# Mutating a minibinder against the ResC carrier domain

The surface this binder covers is mostly helical, with methionine, valine and phenylalanine side chains lying among small and polar residues. It belongs to the carrier domain of the nonribosomal peptide synthetase ResC from Aspergillus sclerotiorum.

Target sequence: ESANPAEENLARLWAQVLERKSESIRRGDNFLSLGGDSLAAMRLVNLAARDLRLTLTVADVFNSPILADQANLLRPLV

Starting binder, 69 residues: LKKLIRKVERQDRRFQRYLRRYLETDDEEESEEIYELMKDLAKEEFDDAKEIAELRAKLAGLGGGNNNN

Computed backbone of the complex, before any changes:
Amino acid sequence: ESANPAEENLARLWAQVLERKSESIRRGDNFLSLGGDSLAAMRLVNLAARDLRLTLTVADVFNSPILADQANLLRPLV
Amino acid sequence: LKKLIRKVERQDRRFQRYLRRYLETDDEEESEEIYELMKDLAKEEFDDAKEIAELRAKLAGLGGGNNNN
């Protein structure tokens, strides 16, 4: 349902940090509503940098908790 | 409000500095130390972002023309 590879990759990371199945993560899902907290957000930011070489802030996760919106904030890791 | 926003910007820069170090280090003890610092900083940033959102909602109500939730 995502037309954007970054969105698909981010969804996989969400599934990992939230301990859910990848297929259950939809572009309209809310990270906070699925149980995301500060530790999960930190883990997500870490994995995005490590595995995807993309940056995201912890504040971004809180402020843009919808998958599709959050994926739009991803930037290349420098 | 502006002070808090600037605090979050500083927290983010510190977090990103630790993250780069975490990704670069070969030292397991250093990795563990940095990871704990990242956890603490992430909690602070998350809490501060929540406070900013609450303050913005109040100011938008006072300011008038906003999207009401």

The binder lays two helices across this surface. Helix 1 runs past target T57, V45, N46 and A49, while helix 2 covers target L32, S38, A59 and F62. Both meet target M42 and V58.

Every structure and outcome here is computed, and none is measured. Each round mutates the incumbent, the best design so far, and compares the variant with it.

## Round 1: F15→V

The F15→V variant's predicted grip on the target is far looser than before. On helix 1, the binder's F15 rests against target M42, V45 and V58, whereas valine makes no lasting contact. Valine is also hydrophobic, but is probably too short to reach this patch. The starting design remains the incumbent.

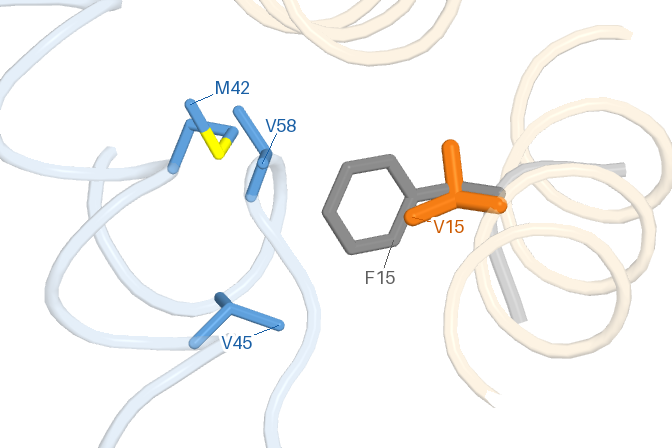
F15→V beside target M42, V45 and V58, with the old side chain gray, the new one orange and target residues blue. The close-ups each come from a single predicted structure, whose polar contacts are dashed; only those that persist from model to model count as bonds in the text.

## Round 2: R20→Q, Y35→M and F46→Y

This variant's predicted affinity, set against the incumbent, comes out behind. Binder position 20 loses a faint touch on target V78, and M35 preserves the contact with target M42. On helix 2, Y46 keeps most of phenylalanine's neighbors but loses target A41, while binder A42 parts from target V58. The added hydroxyl may fit poorly, though no mutation is tested alone. None is kept.

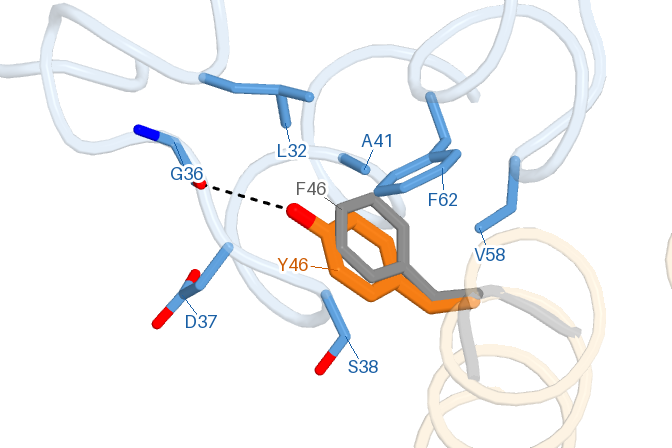
F46→Y among target L32, D37, S38, A41, V58 and F62.

## Round 3: Y35→T, K39→E, A42→G and K43→F

Together, these mutations seem to diminish predicted affinity sharply. In the incumbent, Y35, K39 and A42 surround target M42, and K43 grazes target S38. The variant cannot be placed reliably, so its contacts are unknown. Smaller side chains at 35 and 42 could uncover the methionine, and glycine could loosen helix 2. The incumbent stays.

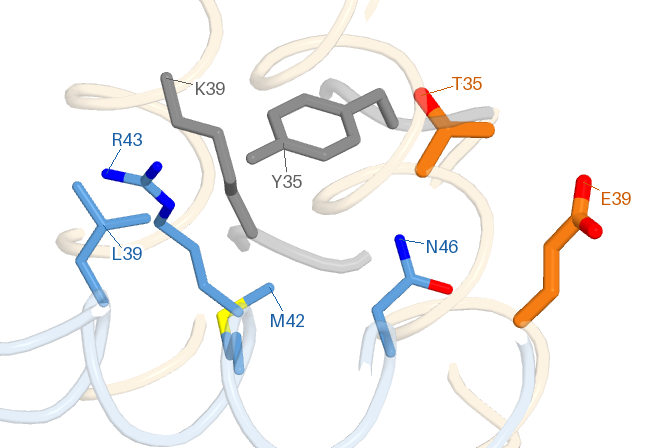
Y35→T and K39→E near target L39, M42, R43 and N46.

## Round 4: L19→W

The L19→W variant is predicted to bind far less tightly than the incumbent. The binder's L19 lies against target N46 and A49, and with tryptophan there, no dependable arrangement of the complex emerges. The large ring may not fit where helix 1 passes the target's helix. Leucine is retained.

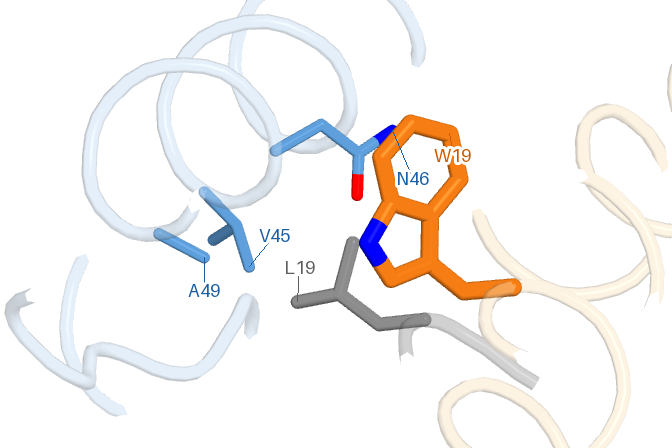
L19→W beside target V45, N46 and A49.

## Round 5: V8→S, F15→W and E45→Q

Set against the incumbent, this variant shows inferior computed binding. Binder W15 still reaches target M42, V45 and V58, but S8 gives up a glancing contact with target A59. Binder Q45 keeps target V58 while losing both the packing and the backbone hydrogen bond at A59. Those losses or the bulkier ring could be responsible, and the set is dropped.

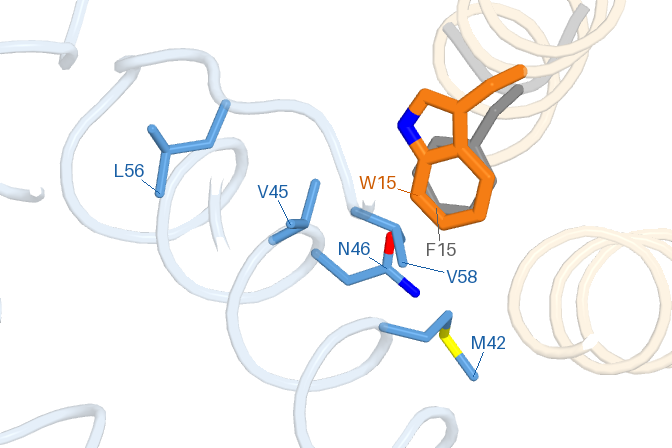
F15→W with target M42, V45, N46, L56 and V58.

## Round 6: L19→K, M38→E and A42→E

The variant's modelled grip is much looser than before. Binder L19 had met target N46 and A49, M38 had met target M42, and A42 had met target M42 and V58. No trustworthy placement is found for the variant. Burying charge strips away favorable interactions with water, a plausible cost at these positions. The incumbent stands.

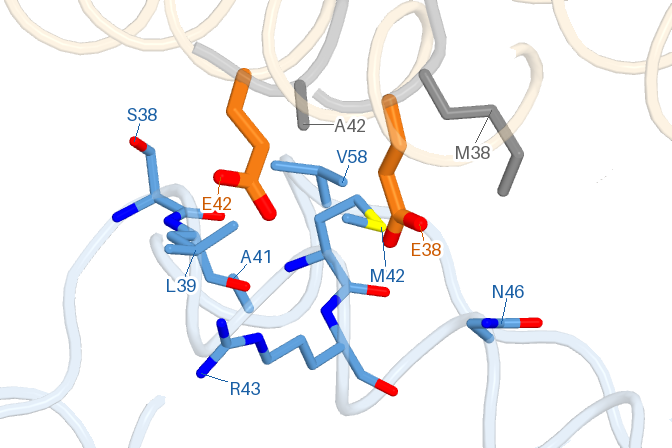
A42→E and M38→E, laid onto the earlier design's pose, near target S38, M42, R43, N46 and V58.

## Round 7: E45→I

The predicted affinity of the E45→I variant comes out ahead of the incumbent's. On helix 2, isoleucine still contacts target V58 and A59, but cannot make glutamate's hydrogen bond to the A59 backbone. Binder D12 now bonds to that backbone and to target T57, and binder L19 gains target V45. Binder K39 and A49 lose target M42 and A59, respectively.

A nonpolar side chain probably suits the valine and alanine better, especially when another residue takes over the hydrogen bond. E45→I is carried forward.

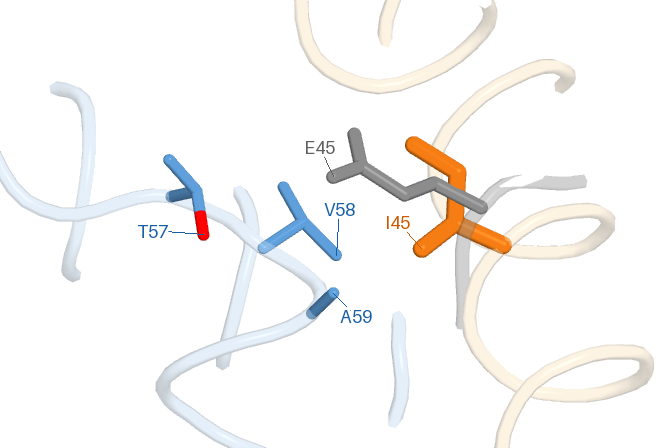
E45→I beside target T57, V58 and A59.

## Round 8: F46→W

F46→W seems to leave predicted affinity about intact. The larger ring adds target F31, G36 and V61 but lets go of V58. Binder L23 and K39 regain target A49 and M42, respectively, while binder D12 loses its bond to the target's A59 backbone. Gains and losses may cancel: a broader footprint need not mean a better one. The incumbent keeps F46.

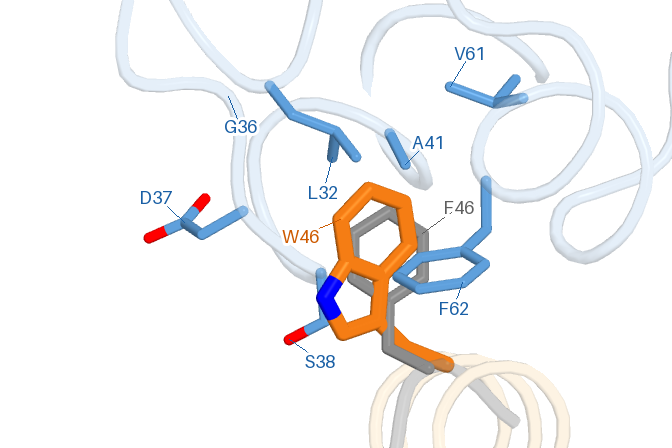
F46→W among target L32, G36, D37, S38, A41, V61 and F62.

## Round 9: L19→R, K43→E and K50→M

The complex with this variant is predicted to hold far less tightly than the incumbent's. Beforehand, binder L19 contacts target V45 and N46, K43 skims target S38, and K50 leans on target F62. The new contacts are uncertain. As in round 6, a long, charged residue at 19 is a suspect, but again it has company. All three mutations are discarded.

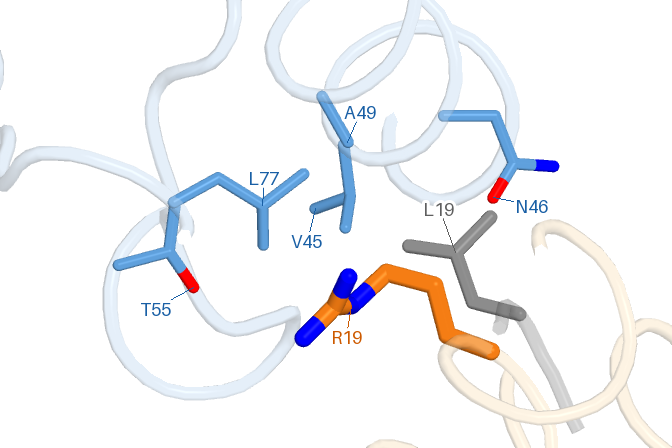
L19→R near target V45, N46, A49, T55 and L77.

## Round 10: V8→S, F15→W and A42→I

Compared with the incumbent, this variant's computed binding is far inferior. V8→S and F15→W still allowed a defined complex in round 5, in a different background, but here none is clear. Binder A42 sits against target S38 and V58, so isoleucine may crowd that space, particularly with tryptophan also competing for room near V58. Nothing is carried forward.

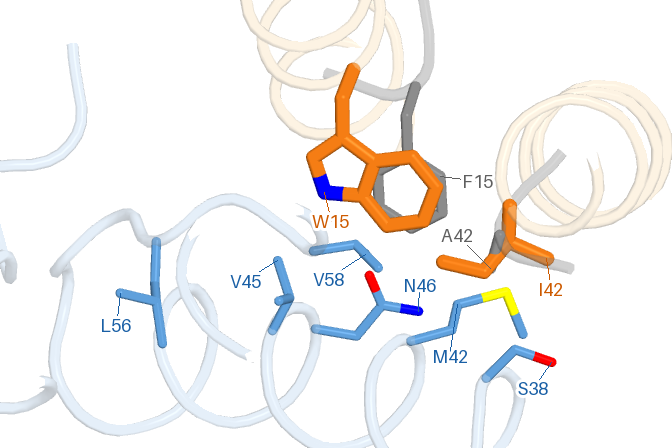
F15→W and A42→I with target S38, M42, V45, N46 and V58.

## Round 11: D12→T, F15→Y, A53→Q and R56→K

This variant's predicted grip is tighter than before. Binder Y15 keeps target M42 and V58, loses V45 and gains a hydrogen bond to N46. Binder T12 stays against target T57 without aspartate's hydrogen bonds, Q53 settles onto target F62, and K56 has no steady partner.

Elsewhere, binder L23 gains target A49 and K39 gains target M42. Binder L19 and M38 ease off target V45 and M42, respectively, and binder Q16 loses a hydrogen bond to the target's L56 backbone. Tyrosine's pairing of a ring with a polar tip plausibly helps, but the credit belongs to the group. All four mutations enter the incumbent.

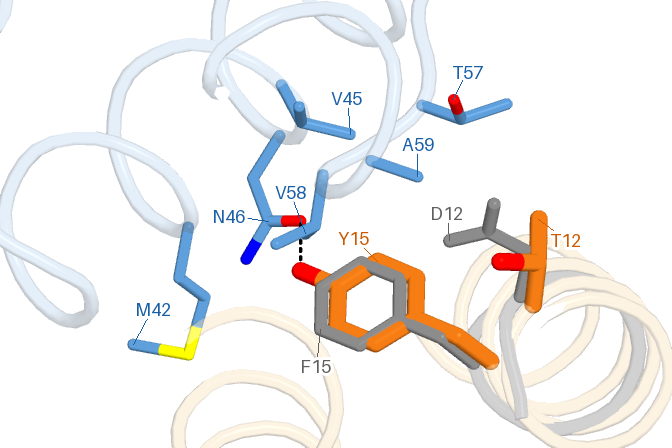
F15→Y and D12→T with target M42, V45, N46, T57, V58 and A59.

## Round 12: T12→S, Y15→L and M38→L

The variant's expected affinity comes out far behind the incumbent's, and its position on the target is unresolved. Leucine at binder 15 can offer neither a ring to target M42 and V58 nor a hydrogen bond to N46. Serine also removes a methyl group beside target T57, while binder M38 had little contact to lose. Round 1 points toward the missing ring as the cause. The incumbent is unchanged.

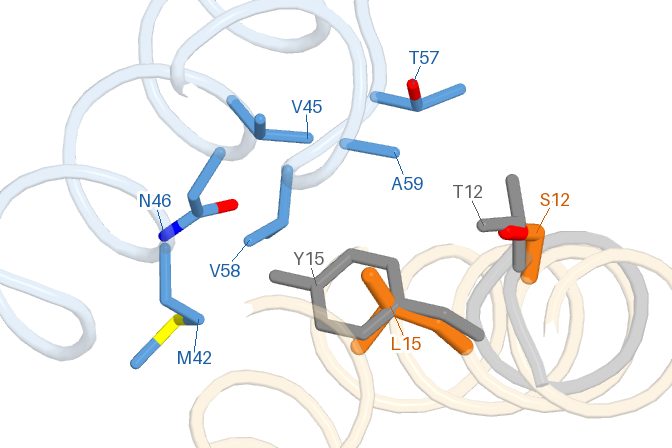
Y15→L and T12→S near target M42, N46, T57 and V58.

## Round 13: Y15→L, L19→N, F46→M and Q53→I

These mutations seem to diminish modelled affinity greatly, leaving no credible binding geometry. The binder gives up its rings at 15 and 46, both of which touched target V58. It also turns polar beside target A49 and replaces the glutamine on target F62. Lost hydrophobic packing is a likely explanation, and the set is rejected.

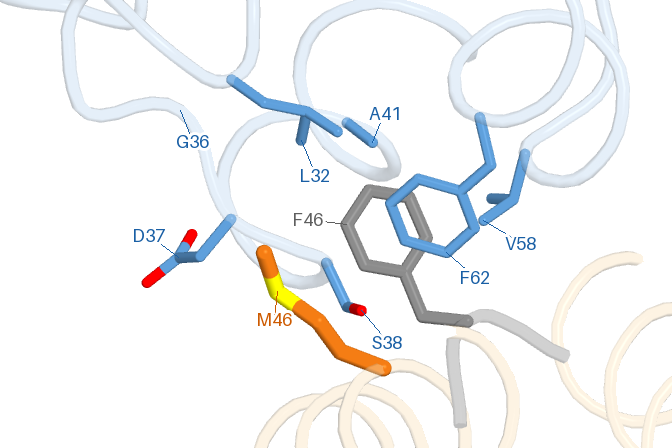
F46→M among target L32, D37, S38, A41, V58 and F62.

## Round 14: M38→L

The M38→L variant is predicted to bind about as tightly as the incumbent. Either side chain only brushes target M42 and N46 from helix 2, so little appears to be at stake. This suggests that the loss in round 12 came mainly from its other mutations. The incumbent keeps M38.

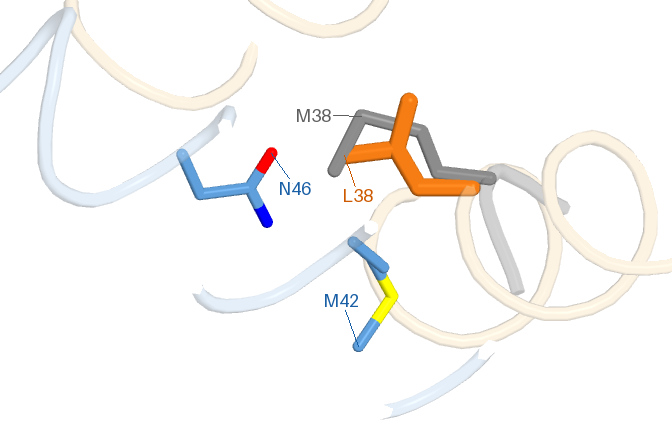
M38→L beside target M42 and N46.

## Round 15: L23→V, A42→G and F46→L

Against the incumbent, this variant's predicted binding proves far inferior. Each mutation shrinks a contacting side chain: binder L23 on target A49 and R50, A42 on target V58, and F46 in the site between target L32 and F62. The variant has no convincing placement to inspect, but it probably leaves gaps along both helices. The incumbent holds.

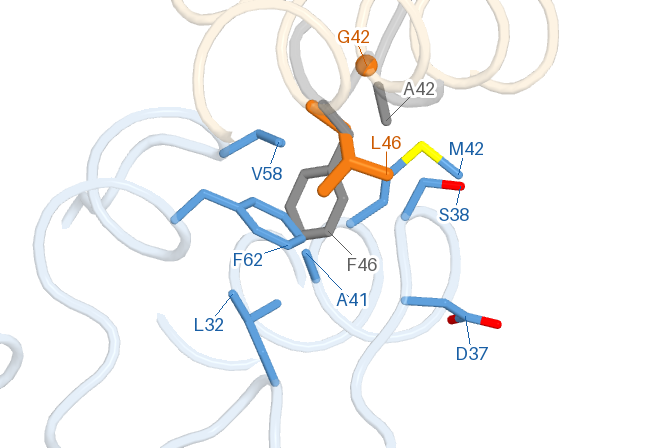
F46→L and A42→G with target L32, S38, A41, M42, V58 and F62.

## Round 16: M38→L, F46→W and G65→P

The variant's computed grip is tighter than before. Binder W46 reaches target F31, G36 and V61, this time keeping all of phenylalanine's partners, including V58. Binder L38 remains marginal, and loop position 65 makes no steady contact as glycine or proline. Binder A42 and Q53 lose target V58 and F62, respectively.

Fuller packing by tryptophan may contribute. However, M38→L alone was neutral, as was F46→W on an earlier incumbent, so the contacts do not settle the cause. All three mutations are kept.

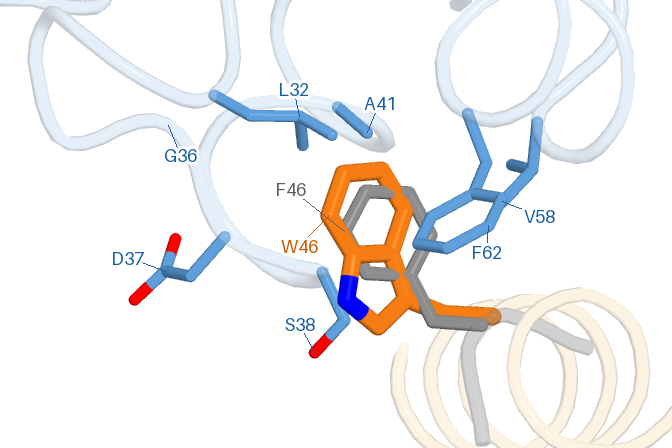
F46→W among target L32, G36, D37, S38, A41, V58 and F62.

## The resulting design

The round 16 variant is the best overall, with predicted binding far stronger than at the start. It carries D12→T, F15→Y, M38→L, E45→I, F46→W, A53→Q, R56→K and G65→P.

Final binder: LKKLIRKVERQTRRYQRYLRRYLETDDEEESEEIYELLKDLAKEIWDDAKEIQELKAKLAGLGGPNNNN

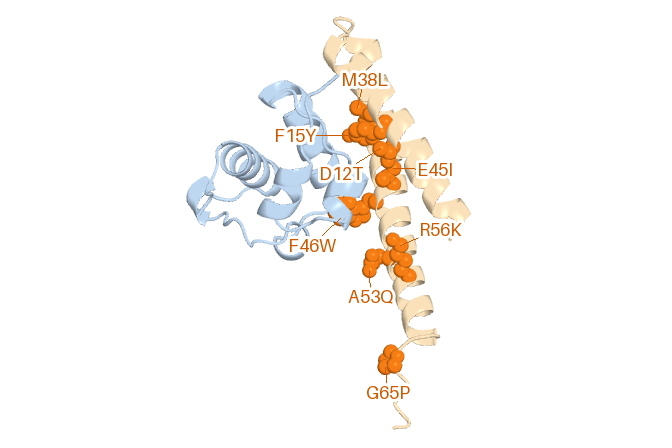
The whole final complex, with the target pale blue, the binder pale orange and side chains that differ from the start as orange spheres.

## What this target wants from a binder

The predictions favor an aromatic anchor on each helix. At binder 15, phenylalanine or tyrosine covers target M42, V45 and V58, with tyrosine also bonding to N46. At binder 46, phenylalanine or tryptophan fills the site lined by target L32, S38, A41 and F62. Isoleucine at binder 45, against target V58 and A59, provides the only predicted gain traced to a single mutation.

Around these anchors, the favored designs keep leucines at 19 and 23 beside target A49, and Y35, K39 and a small A42 around target M42. Binder T12 meets target T57, while binder A49 and K50 cover target F62. Binder 38 accepts methionine or leucine.

The predictions argue most directly against valine at binder 15 and tryptophan at 19. Combined mutations suggest also avoiding nonaromatic replacements for either anchor, charged or polar residues at 19, and glycine, charge or bulk at 42.